# Substitutions in a minibinder against a Mesorhizobium HD domain-containing protein

The target is an HD domain-containing protein from Mesorhizobium.

Target sequence: MSIFYRAAKIAEQAHASQHDKTGGPYIDHCRRVVDAVETIDQKVVAYLHDVLEKSEGWSRAKLEEAGFGPTIAAAVDAMTRREGEDYFAFVRRAASNPLALPVKRADLADNIWQSKQIGASTAKYEEALRILDDEFTK

Starting binder sequence: DLDEIIVKYLDKFKNPDLTDEEIVQEFVNAKIDLEEYYKETGDITEEELIEIIDFLYTQLIWPLKKRAKARQ

Predicted starting complex, target first:
Amino acid sequence: MSIFYRAAKIAEQAHASQHDKTGGPYIDHCRRVVDAVETIDQKVVAYLHDVLEKSEGWSRAKLEEAGFGPTIAAAVDAMTRREGEDYFAFVRRAASNPLALPVKRADLADNIWQSKQIGASTAKYEEALRILDDEFTK
Amino acid sequence: DLDEIIVKYLDKFKNPDLTDEEIVQEFVNAKIDLEEYYKETGDITEEELIEIIDFLYTQLIWPLKKRAKARQ
């Protein structure tokens, strides 16, 4: 069974009623991040990157039970900000996971694009990208 | 590998060098490759094959709509 297809279905269901900053479907944000990364594992993480944050039904353990395995589940966990975590500490933690790093970079780029569509500040996301570019392998 | 087939054709659907007609032809090619995978491996059911083909079709519609909008 295709883990890429399974990830797409899970994300579509988890985000079915949610919207991004532009007012478009949240799943379209996920698809843009998927399109911006290269490997199958990166694309799986891209689909799932907000599922733990935005859905009550999913956990790191549930992702492993769904057949994604510990490496993908750990990367999705790394993409999930913890309660009370400083934003830039979160950015560095996500970037420290080799599978999550390219996904986080693509996610930040999409958030910049979204913010520009609505005239919102991009400063936080641009600083996060600078941290990734300066302190981690591209 | 099933994931490799799926991703290969999704990449073709977003290739700016292909015409809309060529992208539709790549969807036909994807159906052929997926049907062959189904017959040769037995790793998926007929229902799963249909679901994956439908998934690729939905992914085709979005890029074509985006390209048409860009030409306006």

All structures and changes in binding described here are predictions, not measurements.

## 1. Asp43→Glu and Gln59→Asn

In the starting binder, the first baseline, loop residue Asp43 has no lasting target contact, and Gln59 in helix 3 grazes target Glu12, Arg31 and Tyr47. The substitutions are predicted to be harmless but no improvement, so the baseline stands. Glu43 stays clear and Asn59 brushes only target Arg31, suggesting that little was at stake.

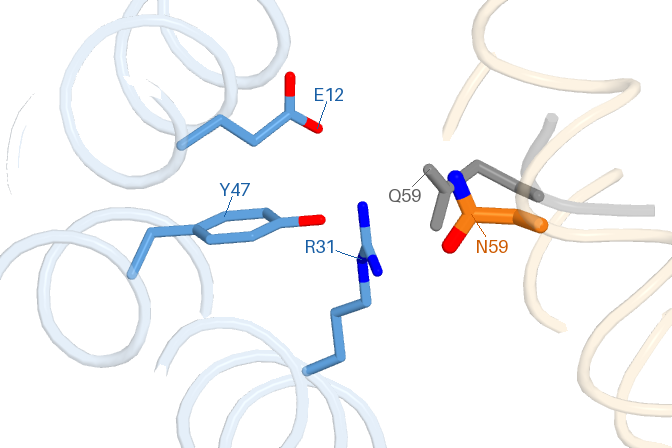
Gln59→Asn near target Glu12, Arg31 and Tyr47, with the old side chain gray, the new one orange and target residues blue. The close-ups each come from a single predicted structure, whose polar contacts are dashed; only those that persist from model to model count as bonds in the text.

## 2. Ile6→Leu and Val7→Gln

Both original residues, in binder helix 1, pack against target Phe4, and Val7 also meets target Lys43. The calculation disfavors the pair, and no reliable pose emerges. Reshaping the nonpolar surface around that aromatic ring may loosen the fit.

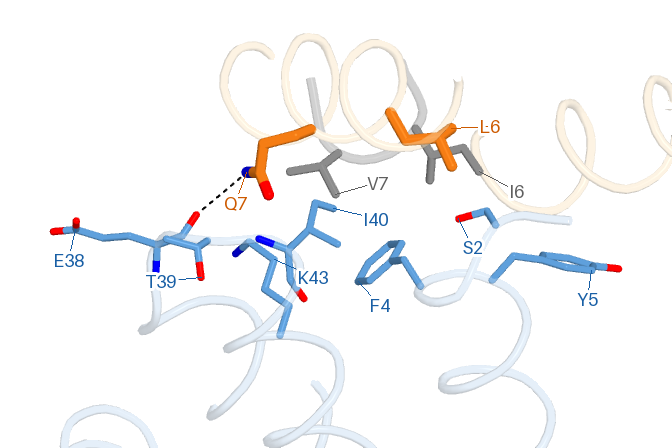
Ile6→Leu and Val7→Gln near target Phe4, Ile40 and Lys43.

## 3. Asp3→Leu and Leu10→Val

In helix 1, binder Asp3 hydrogen-bonds to target Ser2 and the backbone of Ile3 and Phe4, while binder Leu10 rests on Phe4. The result is a predicted loss, with the binder's placement uncertain. Leucine cannot make aspartate's side-chain hydrogen bonds, and valine has a shorter reach; either could matter.

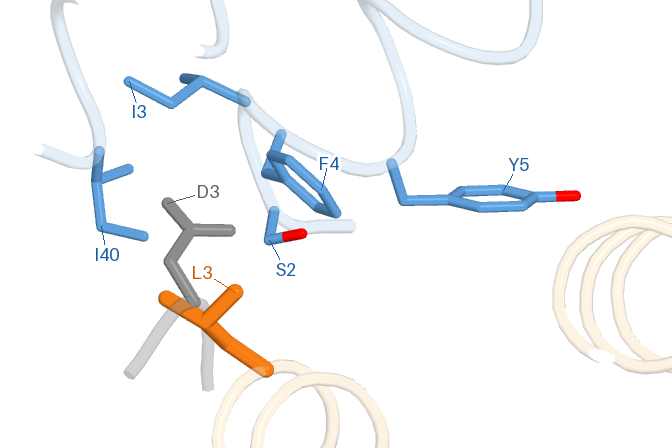
Asp3→Leu near target Ser2, Ile3 and Phe4.

## 4. Ile5→Leu and Trp62→Phe

Binder Ile5 in helix 1 makes no steady contact, and Trp62 in helix 3 just reaches target Asp28. This design is more likely to bind, by the model, and becomes the baseline. Leu5 remains off the interface, Phe62 grazes target Arg31, and binder Asp3 adds packing on target Phe4. The smaller ring may fit more easily, but these contacts explain little.

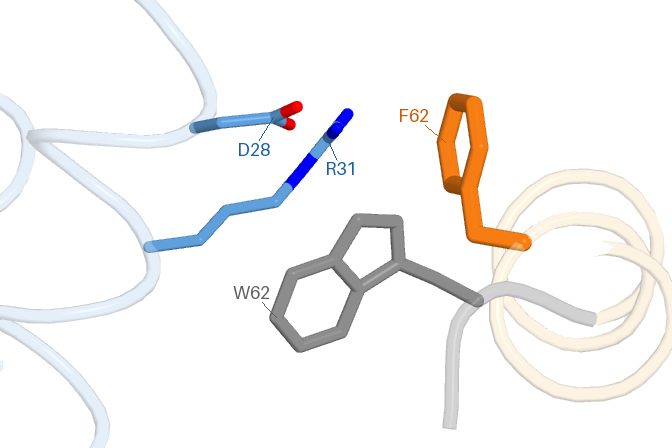
Trp62→Phe near target Asp28 and Arg31.

## 5. Val7→Trp and Glu51→Ile

Binder Val7 sits against target Phe4, Ile40 and Lys43, while Glu51 in helix 3 skims target Tyr5. A large predicted loss follows, and the model settles on no dependable pose. Tryptophan may be too bulky for valine's space, although Ile51 could also be responsible.

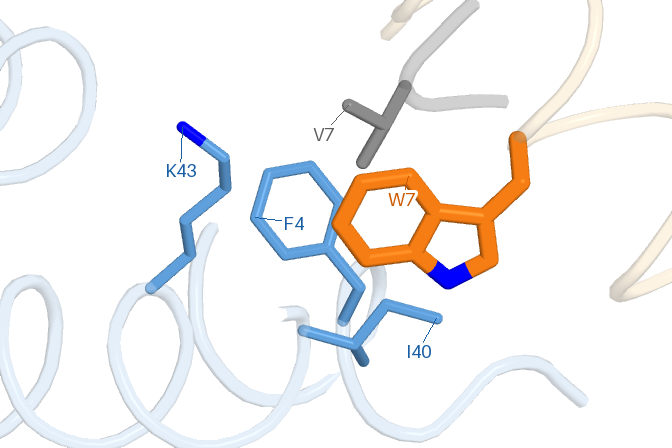
Val7→Trp near target Phe4, Ile40 and Lys43.

## 6. Pro63→Gln and Lys66→Arg

Neither original residue, both in binder helix 3, touches the target consistently. The design gives a large predicted gain and is the new baseline.

Gln63 hydrogen-bonds to target Asp35, and Arg66 forms a salt bridge with Asp35 while packing on target Arg32. Binder Lys14 trades its salt bridge to Asp35 for a bond to that residue's backbone, and binder Phe62 now packs on target Asp28. The polar network probably anchors the helix, and removing proline may also steady it.

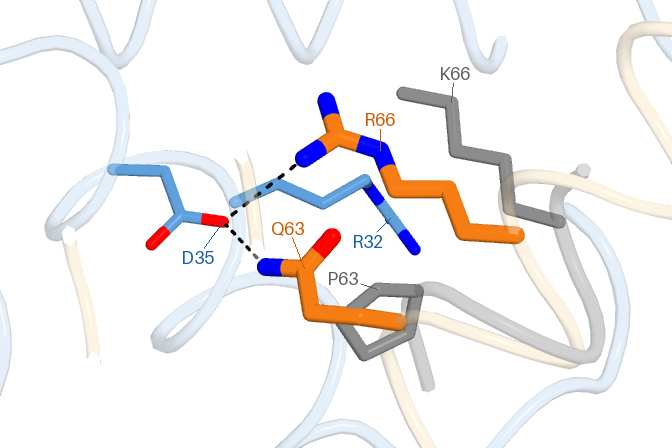
Pro63→Gln and Lys66→Arg near target Arg32 and Asp35, with the old binder laid onto the new pose.

## 7. Leu10→Glu and Asp11→Phe

In helix 1, binder Leu10 packs on target Phe4 and Asp11 lightly touches target Lys43. The pair is predicted to be very harmful. Glu10 still meets Phe4, whereas Phe11 finds no stable partner. Placing a charge against the aromatic ring is plausibly costly, as is removing one near the lysine.

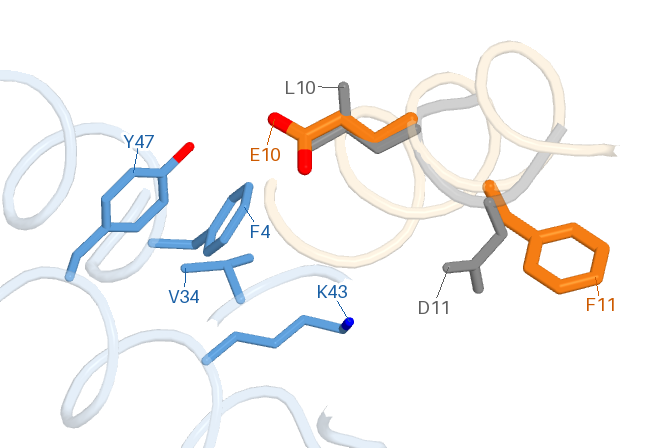
Leu10→Glu and Asp11→Phe near target Phe4 and Lys43.

## 8. Asp3→Tyr and Lys69→Val

Binder Asp3 hydrogen-bonds to target Ser2 and the backbone of Ile3, Phe4 and Tyr5; Lys69 in helix 3 brushes target Trp113 and Gln117. The calculation strongly disfavors this design. Tyr3 packs on target Met1, Phe4 and Ile40 without those bonds, Val69 loses touch, and binder Leu2 and Val7 shed contacts. Packing seems a poor replacement for a carboxylate capping the start of the target helix.

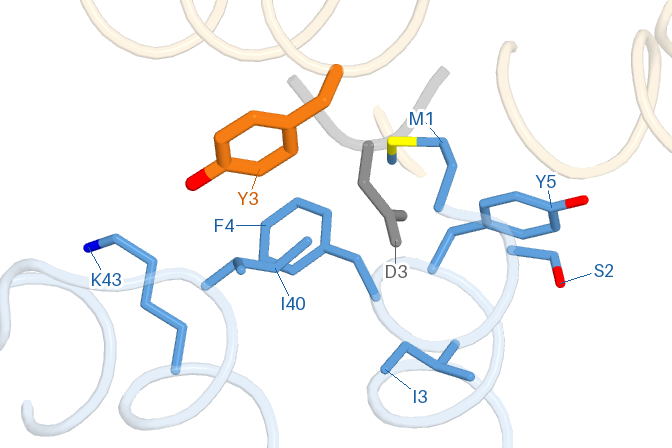
Asp3→Tyr near target Met1, Ser2, Phe4 and Ile40.

## 9. Asp3→Tyr and Glu4→Phe

The cap formed by binder Asp3 is replaced again, now along with neighboring Glu4, which grazes target Ile40. By the model, binding is much less likely. Tyr3 lies against target Phe4 and Ile40, the binder's new Phe4 has no steady contact, and binder Ile6 and Val7 leave the target's Phe4. Tyrosine may both remove the cap and displace helix 1.

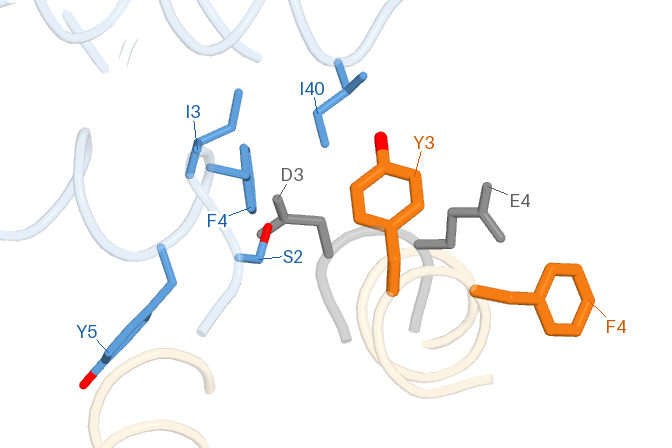
Asp3→Tyr and Glu4→Phe near target Ser2, Phe4 and Ile40.

## 10. Phe62→Glu and Lys69→Leu

Binder Phe62 packs on target Asp28, Arg31 and Arg32, and Lys69 lies at the edge of target Trp113 and Gln117. The predicted loss is large. Glu62 only skims Arg31, Leu69 makes no lasting contact, and binder Phe55 comes off target Phe4. Despite their charge, the arginines may be better served by a ring lying along their side chains.

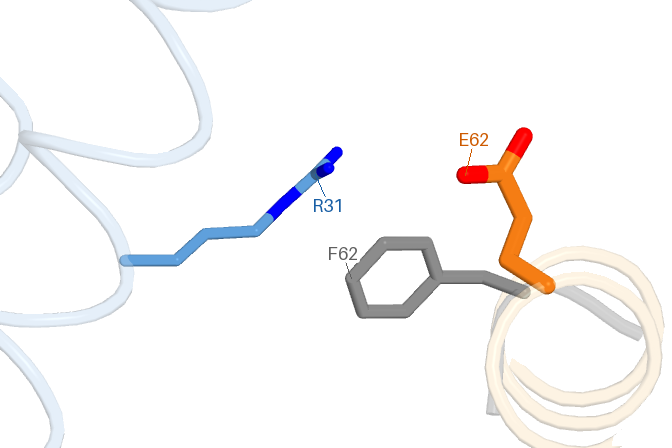
Phe62→Glu near target Arg31, with the old binder laid onto the new pose.

## 11. Ile52→Gln and Gln59→Leu

In helix 3, binder Ile52 packs on target Tyr5, and Gln59 grazes target Glu12, Arg31 and Tyr47. The calculation favors the pair, which joins the baseline. Gln52 retains the Tyr5 packing, Leu59 lightly touches Arg31 and Tyr47, and binder Leu2 leaves target Ser2. The contacts do not account for the gain, and neither substitution can be credited alone.

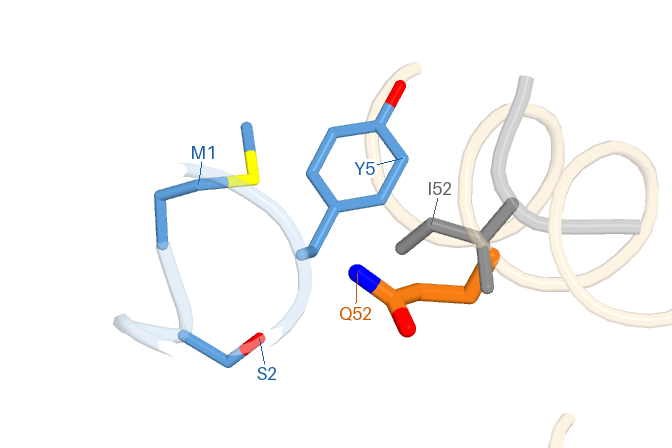
Ile52→Gln near target Met1, Ser2 and Tyr5.

## 12. Asp3→Tyr and Glu51→Asn

In this baseline, binder Asp3 hydrogen-bonds to target Ser2 and packs on Ile40, and binder Glu51 rests on target Tyr5. The substitutions bring a large predicted loss. The pose shifts: Tyr3 meets target Phe4, Ile40 and Lys43, and Asn51 hydrogen-bonds to target Glu12. Binder Ile6 and Leu10 lose target Phe4, which probably outweighs the new contacts.

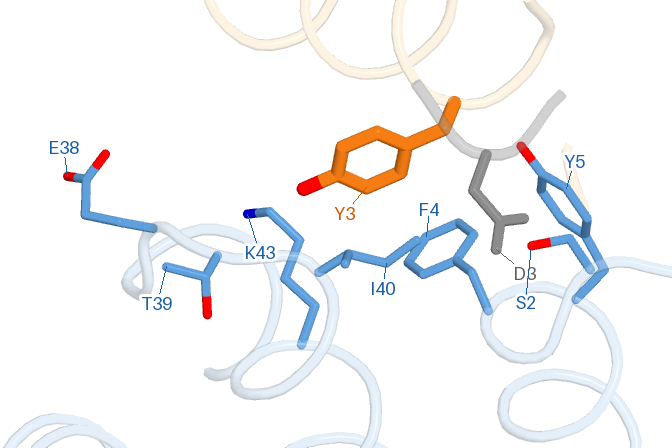
Asp3→Tyr near target Ser2, Phe4, Ile40 and Lys43.

## 13. Glu48→Lys and Phe55→Asn

In helix 3, binder Glu48 packs on target Met1, and Phe55 spans target Phe4, Tyr5 and Ala8. This design is far less likely to bind, by the model. Lys48 scarcely reaches Met1, and Asn55 keeps only Tyr5. A small polar residue probably leaves this hydrophobic patch poorly covered.

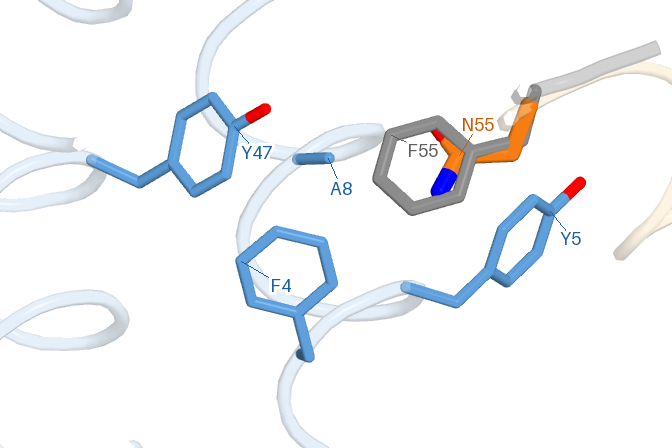
Phe55→Asn near target Phe4, Tyr5 and Ala8.

## 14. Phe55→Tyr and Lys69→Gln

Binder Phe55 covers target Phe4, Tyr5 and Ala8, while Lys69 brushes target Trp113. The changes are predicted to be markedly harmful. Tyr55 preserves the packing and adds a hydrogen bond to target Tyr47, while Gln69 has no steady contact. The contacts leave the loss unexplained, though burying a hydroxyl or removing the lysine may carry a cost.

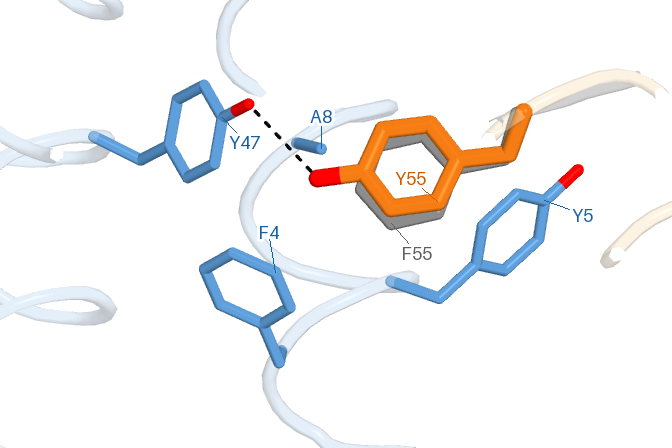
Phe55→Tyr near target Phe4, Tyr5, Ala8 and Tyr47.

## 15. Asp3→Asn and Phe62→Asn

Binder Asp3 bonds to target Ser2, and Phe62 lies on target Asp28, Arg31 and Arg32. The design is heavily disfavored by the calculation and has no trustworthy pose. Losing a charge at one end of the interface and a ring at the other may weaken both anchors.

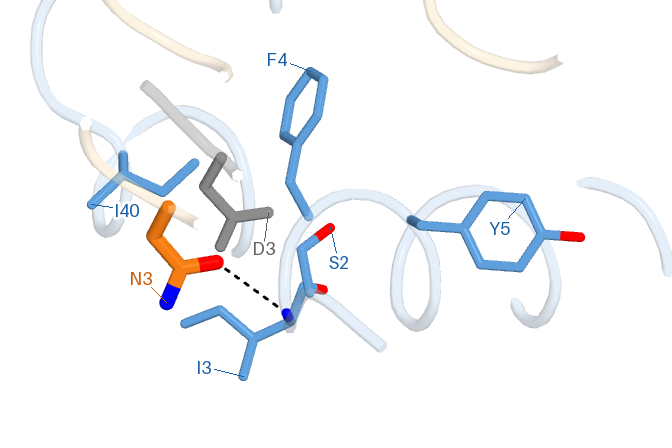
Asp3→Asn near target Ser2, Ile3 and Phe4.

## 16. Glu51→Met and Phe62→Trp

Binder Glu51 contacts target Tyr5, and Phe62 contacts target Asp28, Arg31 and Arg32. The outcome is a large predicted loss. In a shifted pose, Met51 packs on target Tyr5 and Ala8, Trp62 keeps only Arg32, and binder Asp3 loses target Ser2. As in design 4, the baseline with phenylalanine or the design introducing it fares better, so tryptophan may be too large here.

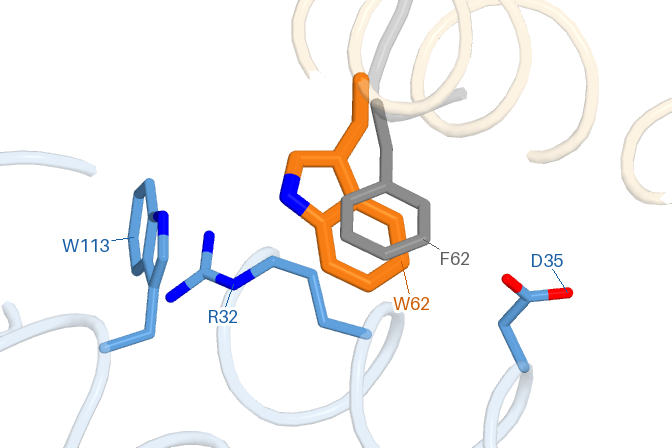
Phe62→Trp near target Arg32, Asp35 and Trp113, with the old binder laid onto the new pose.

## 17. Glu51→Tyr and Phe62→Lys

The same binder positions change, with Glu51 starting on target Tyr5 and Phe62 on target Asp28, Arg31 and Arg32. Binding becomes much less likely, by the model, and the pose is unresolved. Lys62 would give up the ring and bring positive charge near the arginines, while Tyr51 might crowd Tyr5.

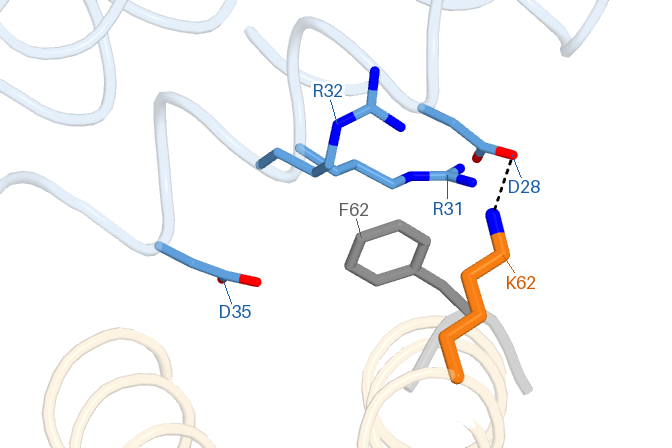
Phe62→Lys near target Asp28, Arg31 and Arg32.

## 18. Glu51→Met and Arg66→Tyr

Binder Glu51 packs on target Tyr5, and Arg66 packs on target Arg32 and pairs with Asp35. The substitutions are predicted to be harmful. Met51 and Tyr66 keep the packing, but the salt bridge to Asp35 disappears. That is a likely cause, and a new bridge from binder Lys65 to target Asp28 evidently does not compensate.

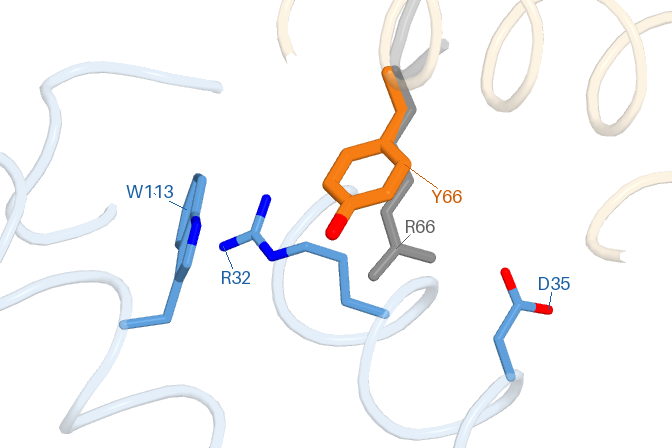
Arg66→Tyr near target Arg32, Asp35 and Trp113.

## What the predictions favor

Design 11 is the best overall, with a confidently modelled interface and a large predicted gain over the start. It carries Ile5→Leu, Ile52→Gln, Gln59→Leu, Trp62→Phe, Pro63→Gln and Lys66→Arg.

Final binder sequence: DLDELIVKYLDKFKNPDLTDEEIVQEFVNAKIDLEEYYKETGDITEEELIEQIDFLYTLLIFQLKRRAKARQ

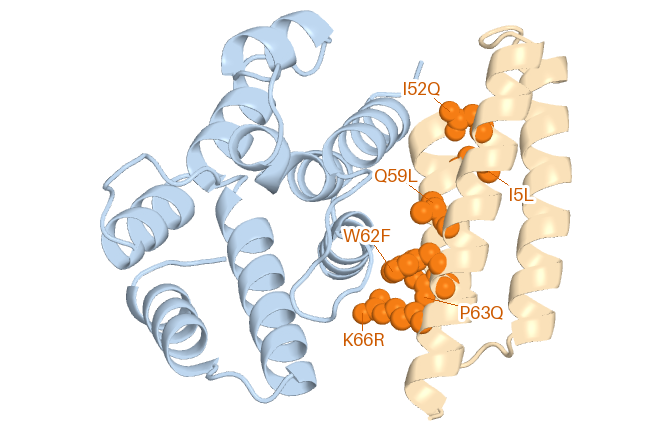
The final complex, with the target pale blue, the binder pale orange and side chains that differ from the start as orange spheres.

Because substitutions came in pairs, preferences at single positions are inferences. The predictions favor compact nonpolar binder residues (Ile6, Val7, Leu10) around target Phe4, with binder Phe55 covering target Phe4, Tyr5 and Ala8. At one end, they favor binder Asp3 hydrogen-bonding to target Ser2. At the other, they favor binder Phe62 against target Asp28, Arg31 and Arg32, and the hydrogen-bond donors Gln63 and positively charged Arg66 facing target Asp35.

The calculation disfavors designs that replace binder Asp3, put bulk or polarity against target Phe4, swap Phe62 for a polar or larger residue, or remove the charge of Arg66. Every design replacing binder Glu51 or Lys69 also fares worse, although the accompanying substitutions may be responsible.